# Designing a minibinder against signal peptidase I

The target is signal peptidase I from an Acidimicrobiia bacterium, a member of the enzyme family that cleaves signal peptides from exported proteins.

Target sequence, possibly a single domain: MSRLRLFLTAVSATVVGFLARYVARFEAVDASMAPTIRAGDYLVATRLTGSSSRSVPPSTLVVFPHPTEADMLLVKRVVAVAGDTVGIHGGRLSVNQTALAQPWAQGALAGKGDWKLGKGQMFVLSDNRTVDTADSRTFGPIDTRSGVWRVRFRYWPISRIGAIGD

Starting binder, 89 residues: MSKFEKNIKTIIEFLEDVKENGGDADLELVFDAIRDFLKASRNSDKTSKKDKKKFKKLLKKFNKLKPGPDSDPIEYLDKLIKLFKKALK

Here is the predicted structure of the unmutated complex.
Amino acid sequence: MSRLRLFLTAVSATVVGFLARYVARFEAVDASMAPTIRAGDYLVATRLTGSSSRSVPPSTLVVFPHPTEADMLLVKRVVAVAGDTVGIHGGRLSVNQTALAQPWAQGALAGKGDWKLGKGQMFVLSDNRTVDTADSRTFGPIDTRSGVWRVRFRYWPISRIGAIGD
Amino acid sequence: MSKFEKNIKTIIEFLEDVKENGGDADLELVFDAIRDFLKASRNSDKTSKKDKKKFKKLLKKFNKLKPGPDSDPIEYLDKLIKLFKKALK
Repeated sequence: MSRLRLFLTAVSATVVGFLARYVARFEAVDASMAPTIRAGDYLVATRLTGSSSRSVPPSTLVVFPHPTEADMLLVKRVVAVAGDTVGIHGGRLSVNQTALAQPWAQGALAGKGDWKLGKGQMFVLSDNRTVDTADSRTFGPIDTRSGVWRVRFRYWPISRIGAIGD
Repeated sequence: MSKFEKNIKTIIEFLEDVKENGGDADLELVFDAIRDFLKASRNSDKTSKKDKKKFKKLLKKFNKLKPGPDSDPIEYLDKLIKLFKKALK
């Protein structure tokens, strides 16, 4: 009970108290972002506010509540933001009708669709496409008003500490 | 850029974001997160012997700056930012 304020797992009811926090710690619990983020990685993240969500750097890693399973937290990669269009066709990802290189991706991009992102929305994808996990291909764009944190650094395990994606 | 420089810049960017946008951020959580990051950086096999020495010295200075219950958030965060910017010189 006393360690709950210092560390958050990506599971269930303890999440509600953390949704109001600006700085939060997370433990990754699945392989949906491997090898970028592996199960057992400990992360620090900061909450995106209204204006900062518009200035999110390309390919930012974010933590957010699952849109339909509110006691579940996900970590995914932002590939598009408000005002963008996203297309997935024939294993290819396009943003604003331009193909987007995905050097982080593991496995083929399954699924198809077209999405237009509204105000406060982000389109997010798993890096690891060899496992069956949900992302915006399944639940559509996410809304930053429901709480989104930008991953800042990994501080455990010792062999993988540092900014993520450099 | 060295591992030391990369990690210190990461800390500065984090602190500047908390100062700008964090409102009433939990200063103890901020301190603990940075302390754990510095300790892991010092102890990593991927950190050069020279950089381990730099992390060790910096960690000693950092540990003296633990926040109190009455710490002013902006003043405290500025003090930390100043420490880490000086460490890049």

The site combines target strand residues V23, R25, V44, T46 and R152 to W156 with loop residues including Y22, I158, S159, I161 and G162. All structures and changes in binding described here are computed, not measured.

Each trial mutates the baseline, the best design so far, and is compared with it. Mutations always refer to the binder.

## Trial 1: D17N+L29F

D17N+L29F is predicted to bind far worse, and no reliable pose emerges. In helix 1, D17 hydrogen-bonds to target Y22 and T46 and forms a salt bridge with R152, which neutral asparagine cannot keep. In helix 2, phenylalanine enlarges a side chain resting against target V23. Either mutation could be responsible.

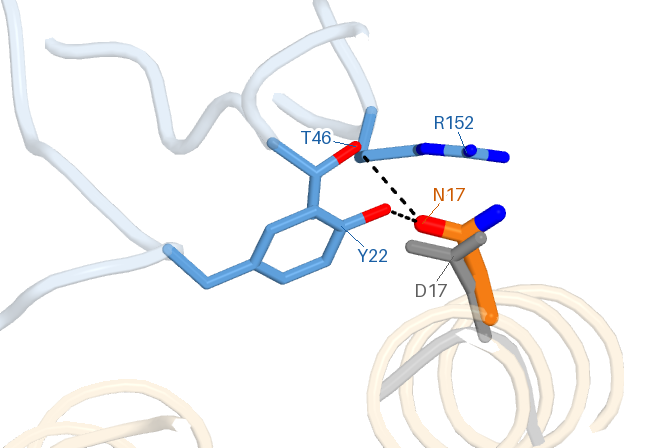
D17N near target Y22, T46 and R152, with the old side chain gray, the new one orange and target residues blue. In every panel, a dashed line is a polar contact in that particular model; only those that persist from model to model count as bonds in the text.

## Trial 2: A33I

A33I outperforms the baseline in silico and replaces it. Alanine in helix 2 hardly reaches target R25, V44 and F153, whereas isoleucine packs against them, probably filling a nonpolar gap. Binder K3 and S44 also gain hydrogen bonds to the backbone of target I161 and I158, respectively, although binder F14 loses contact with R152.

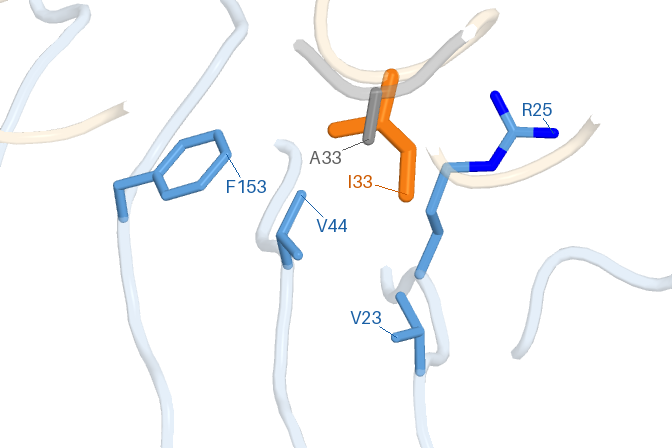
A33I with target V23, R25, V44 and F153.

## Trial 3: D26L+S44M

D26L+S44M is computed to be highly unfavorable. Both loop residues trade polar interactions for packing: L26 meets target R21 without aspartate's salt bridge, and M44 lies against target I158, S159 and I161 without serine's hydrogen bond. Binder K46 also loses its bond to the S159 backbone. The added packing apparently cannot compensate.

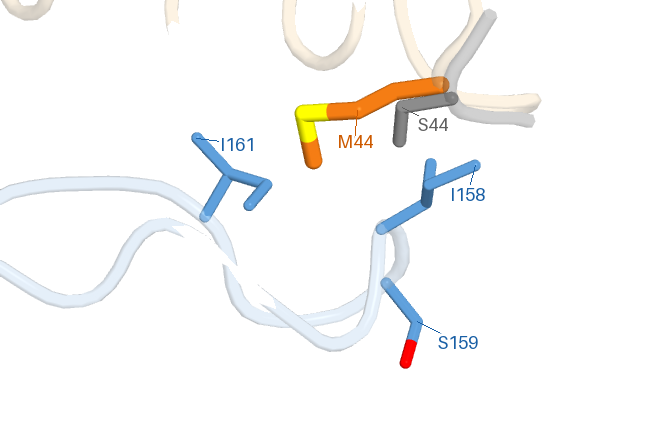
S44M beside target I158, S159 and I161.

## Trial 4: T10V+S41D

T10V+S41D comes out far behind in the prediction. In helix 1, valine keeps threonine's contact with target F153 and adds A163. In helix 2, aspartate only grazes target I161, as serine did. Charge beside this nonpolar residue may be costly, but its effect cannot be separated from that of T10V.

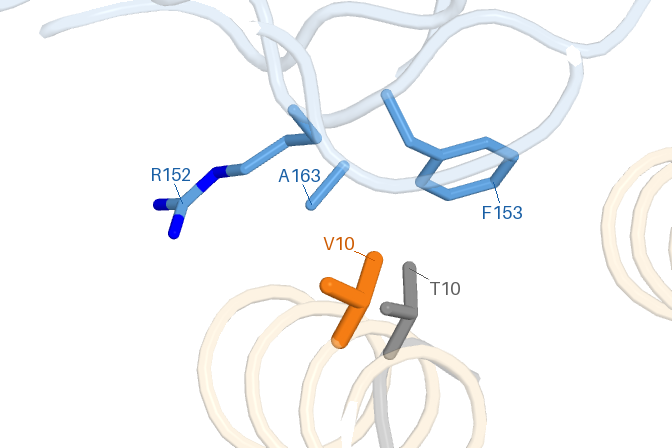
T10V with target R152, F153 and A163.

## Trial 5: N7D

N7D is predicted to be very harmful. This helix 1 asparagine skims target I161 and G162; aspartate skims only G162, and binder K3 and S44 lose their hydrogen bonds to the target loop. Since the side chains are similar in size, negative charge, perhaps near backbone carbonyls, is the likely cause.

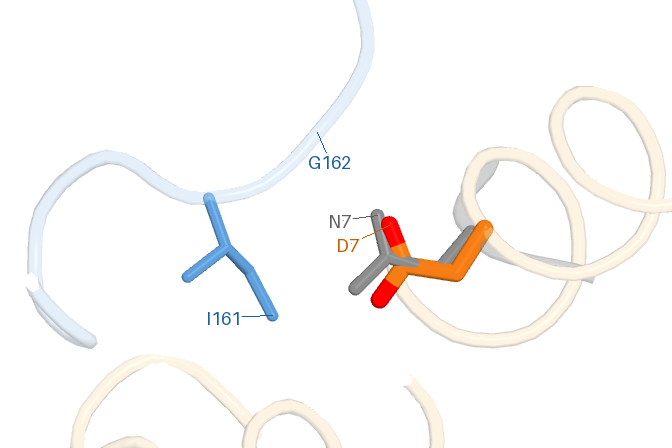
N7D near target I161 and G162.

## Trial 6: V18I+N43K

V18I+N43K is predicted to bind better and becomes the baseline, retaining I33. In helix 1, isoleucine extends valine's contact with target Y22 to V23. In helix 2, lysine packs against target I158, which asparagine scarcely reached, presumably using its long aliphatic stem. Binder F14 also regains R152. Either mutation, or both, may supply the gain.

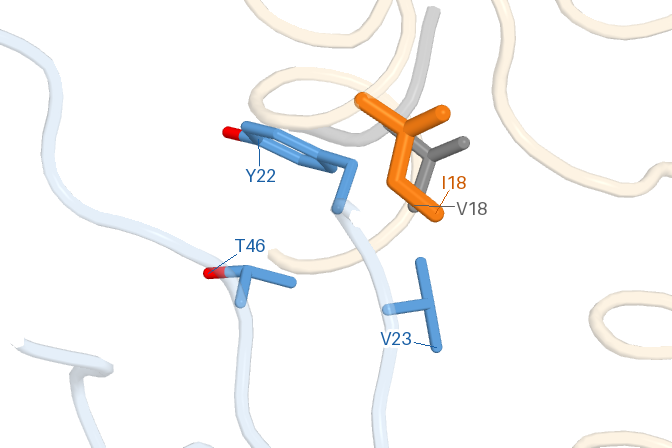
V18I with target Y22, V23 and T46.

## Trial 7: I33M

I33M is predicted to be harmless but no improvement, so isoleucine stays. Methionine keeps target R25 and V44 and exchanges F153 for V23 and A24, while binder D36 forms a salt bridge with R25. The space seems to accept more than one nonpolar shape.

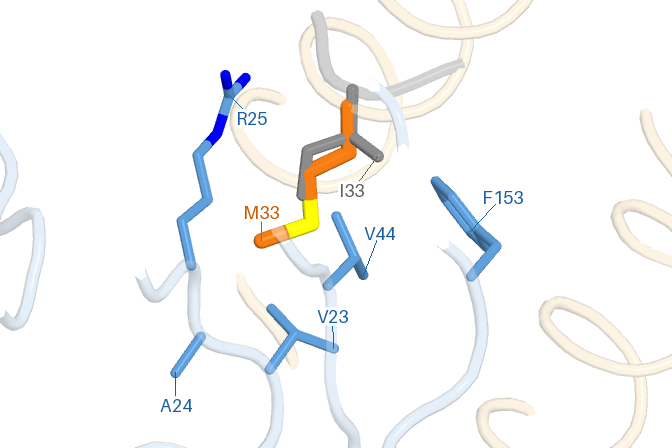
I33M among target V23, A24, R25, V44 and F153.

## Trial 8: K3R

K3R leaves predicted binding essentially unchanged, and lysine stays. Arginine preserves the positive charge but loses lysine's hydrogen bond to the target I161 backbone. That bond therefore appears dispensable, and its loss alone is a weak explanation for other outcomes.

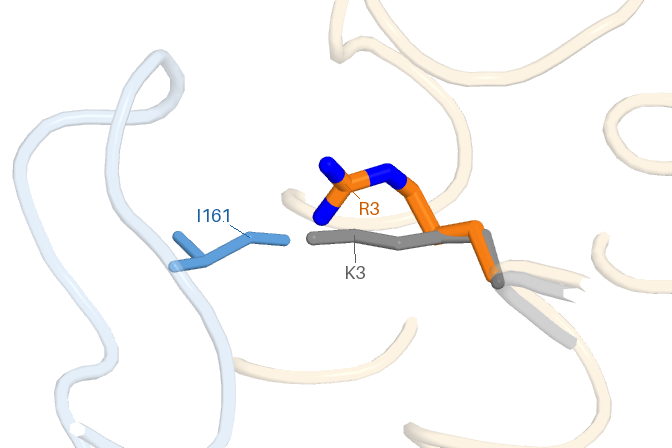
K3R beside target I161.

## Trial 9: I18W+N21W

I18W+N21W underperforms badly in silico. W18 keeps isoleucine's contacts with target Y22 and V23, and W21 adds a hydrogen bond to Y22 and contact with T49 to asparagine's packing on Y22. However, binder D17 loses its bond to Y22, and F14 loses R152. The bulky rings may disturb the seating of helix 1.

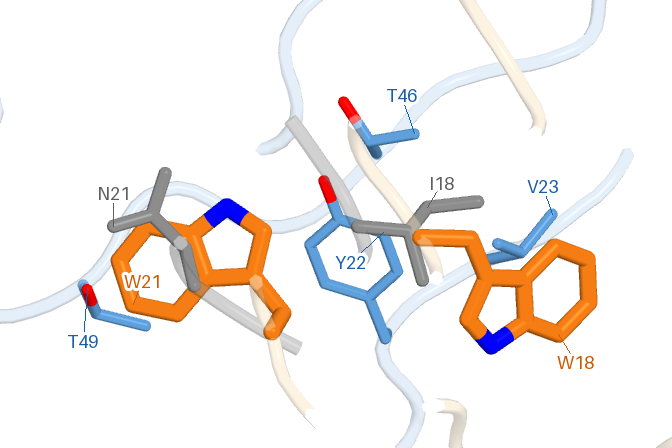
I18W+N21W with target Y22, V23, T46 and T49.

## Trial 10: L29W

L29W is predicted to bind much worse. Tryptophan retains leucine's contacts with target V23 and R25 and also reaches T9, so the contacts do not explain the decline. Together with L29F in trial 1, it suggests limited room for aromatic rings.

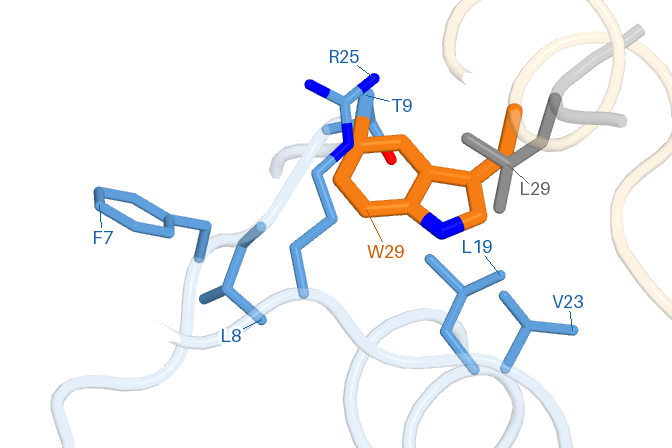
L29W amid target F7, L8, T9, L19, V23 and R25.

## Trial 11: E13D+F37D

E13D+F37D is computed to be severely unfavorable, yielding no credible complex. Binder E13 only brushes target R152, but F37 in helix 2 covers F153, Y155, I161 and G162. Replacing its ring with a small charged group on this largely nonpolar patch is the likelier cause, although neither mutation is tested alone.

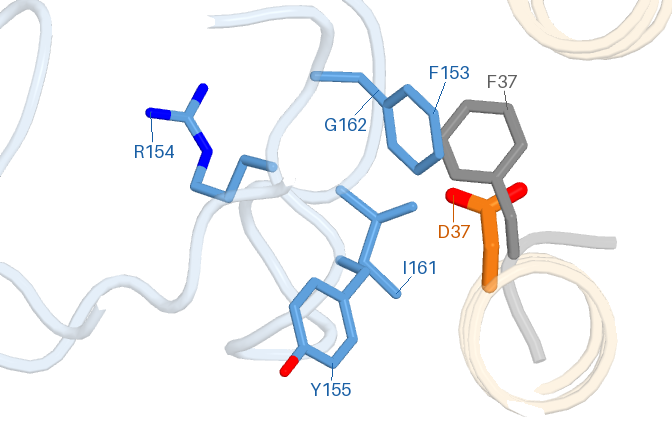
F37D with target F153, R154, Y155, I161 and G162.

## Trial 12: F14M+A40P

In the prediction, F14M+A40P comes out well behind. Methionine keeps target T46, R152 and F153 but loses phenylalanine's reach to V23 and V44, and binder D17 loses its hydrogen bonds. Proline adds target I158 to alanine's contact with I161, yet may distort helix 2. Both mutations are plausible liabilities.

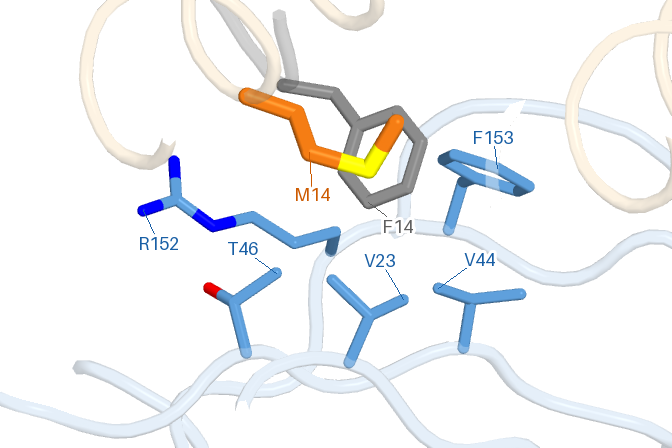
F14M with target V23, V44, T46, R152 and F153.

## Trial 13: I33L+A40I

I33L+A40I underperforms in silico. Leucine keeps target R25 and V44 but loses F153, while I40 contacts I158 as well as I161. Methionine at position 33 also lost F153 without penalty, so leucine's shape or crowding at position 40 may matter more.

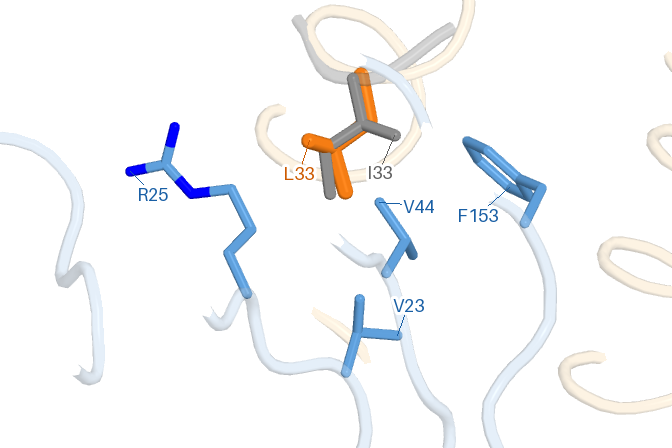
I33L with target V23, R25, V44 and F153.

## Trial 14: G22A+E28M

G22A+E28M is predicted to be harmful. Loop residue G22 lightly touches target Y22; alanine makes no lasting contact, nor does either residue at position 28 in helix 2. The cost may lie within the binder, perhaps because the loop needs glycine's flexibility.

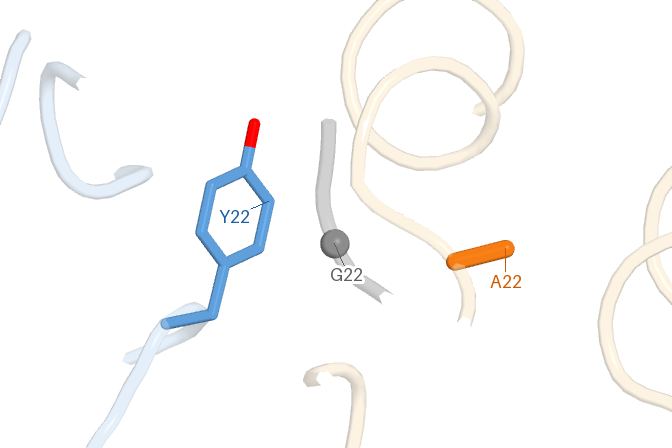
G22A near target Y22.

## Trial 15: S41Y

S41Y is computed to be strongly unfavorable. Tyrosine packs against target I161, which serine hardly touched, but binder A40 and K3 lose their contacts with that residue. The ring may push the target loop away.

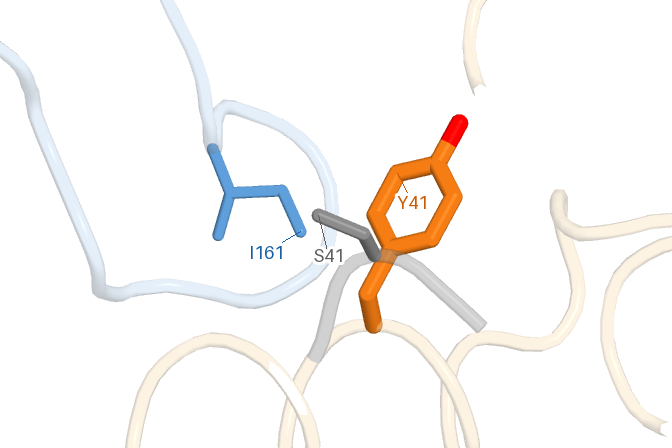
S41Y beside target I161.

## Trial 16: N7Q+A40N

N7Q+A40N comes out ahead in the prediction and is kept. Glutamine, still neutral but longer than asparagine, hydrogen-bonds to the target I161 backbone. N40 exchanges alanine's contact with I161 for packing against W156 and I158. Both changes could help, but their contributions are unresolved.

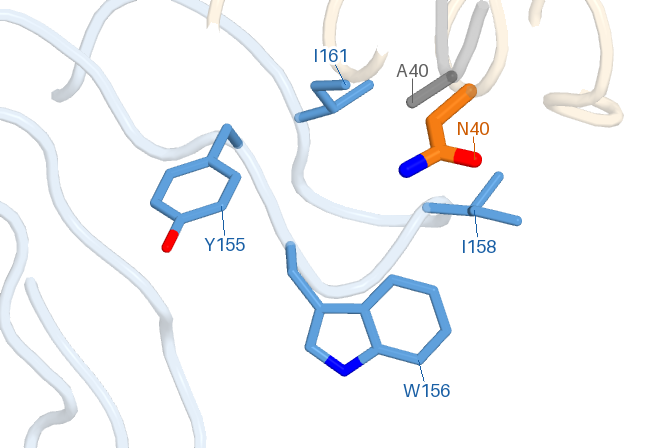
A40N with target Y155, W156, I158 and I161.

## The resulting design

The best design carries N7Q+V18I+A33I+A40N+N43K. It is predicted to bind far better than the start, with a confidently modelled interface.

Final sequence: MSKFEKQIKTIIEFLEDIKENGGDADLELVFDIIRDFLKNSRKSDKTSKKDKKKFKKLLKKFNKLKPGPDSDPIEYLDKLIKLFKKALK

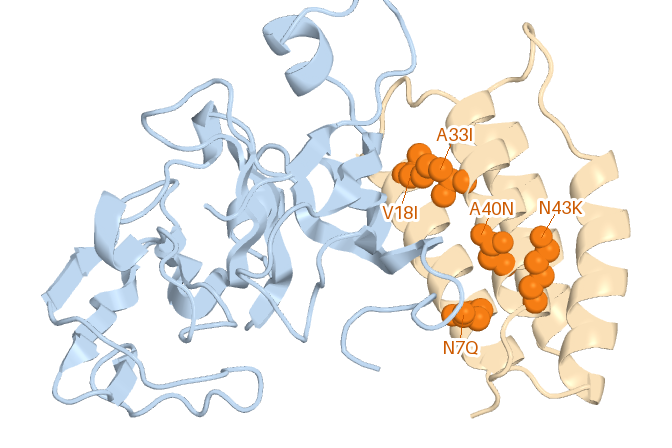
The final complex, with the target pale blue, the binder pale orange and side chains differing from the start as orange spheres.

## What this target wants from a binder

The predictions favor a nonpolar core, with binder F14 and F37 covering the target surface around V44, F153 and Y155. Medium-sized aliphatic residues complete it: I18 against target Y22 and V23, L29 against V23 and R25, and isoleucine or methionine at position 33.

At the rim, they favor keeping binder D17 paired with target R152, D26 for its salt bridge, and S44 and K46 for backbone hydrogen bonds. Along the target's W156 to G162 segment, the preferred design has neutral amides at binder positions 7 and 40 and lysine at 43. Several of these preferences rest on paired mutations.

The clearest things to avoid are aspartate at binder position 7, tryptophan at 29 and tyrosine at 41. Paired trials also caution against charge at 37 or 41, proline at 40, and large rings at 18 and 21. Added contacts tend to improve predicted binding when they fill space without displacing their neighbors.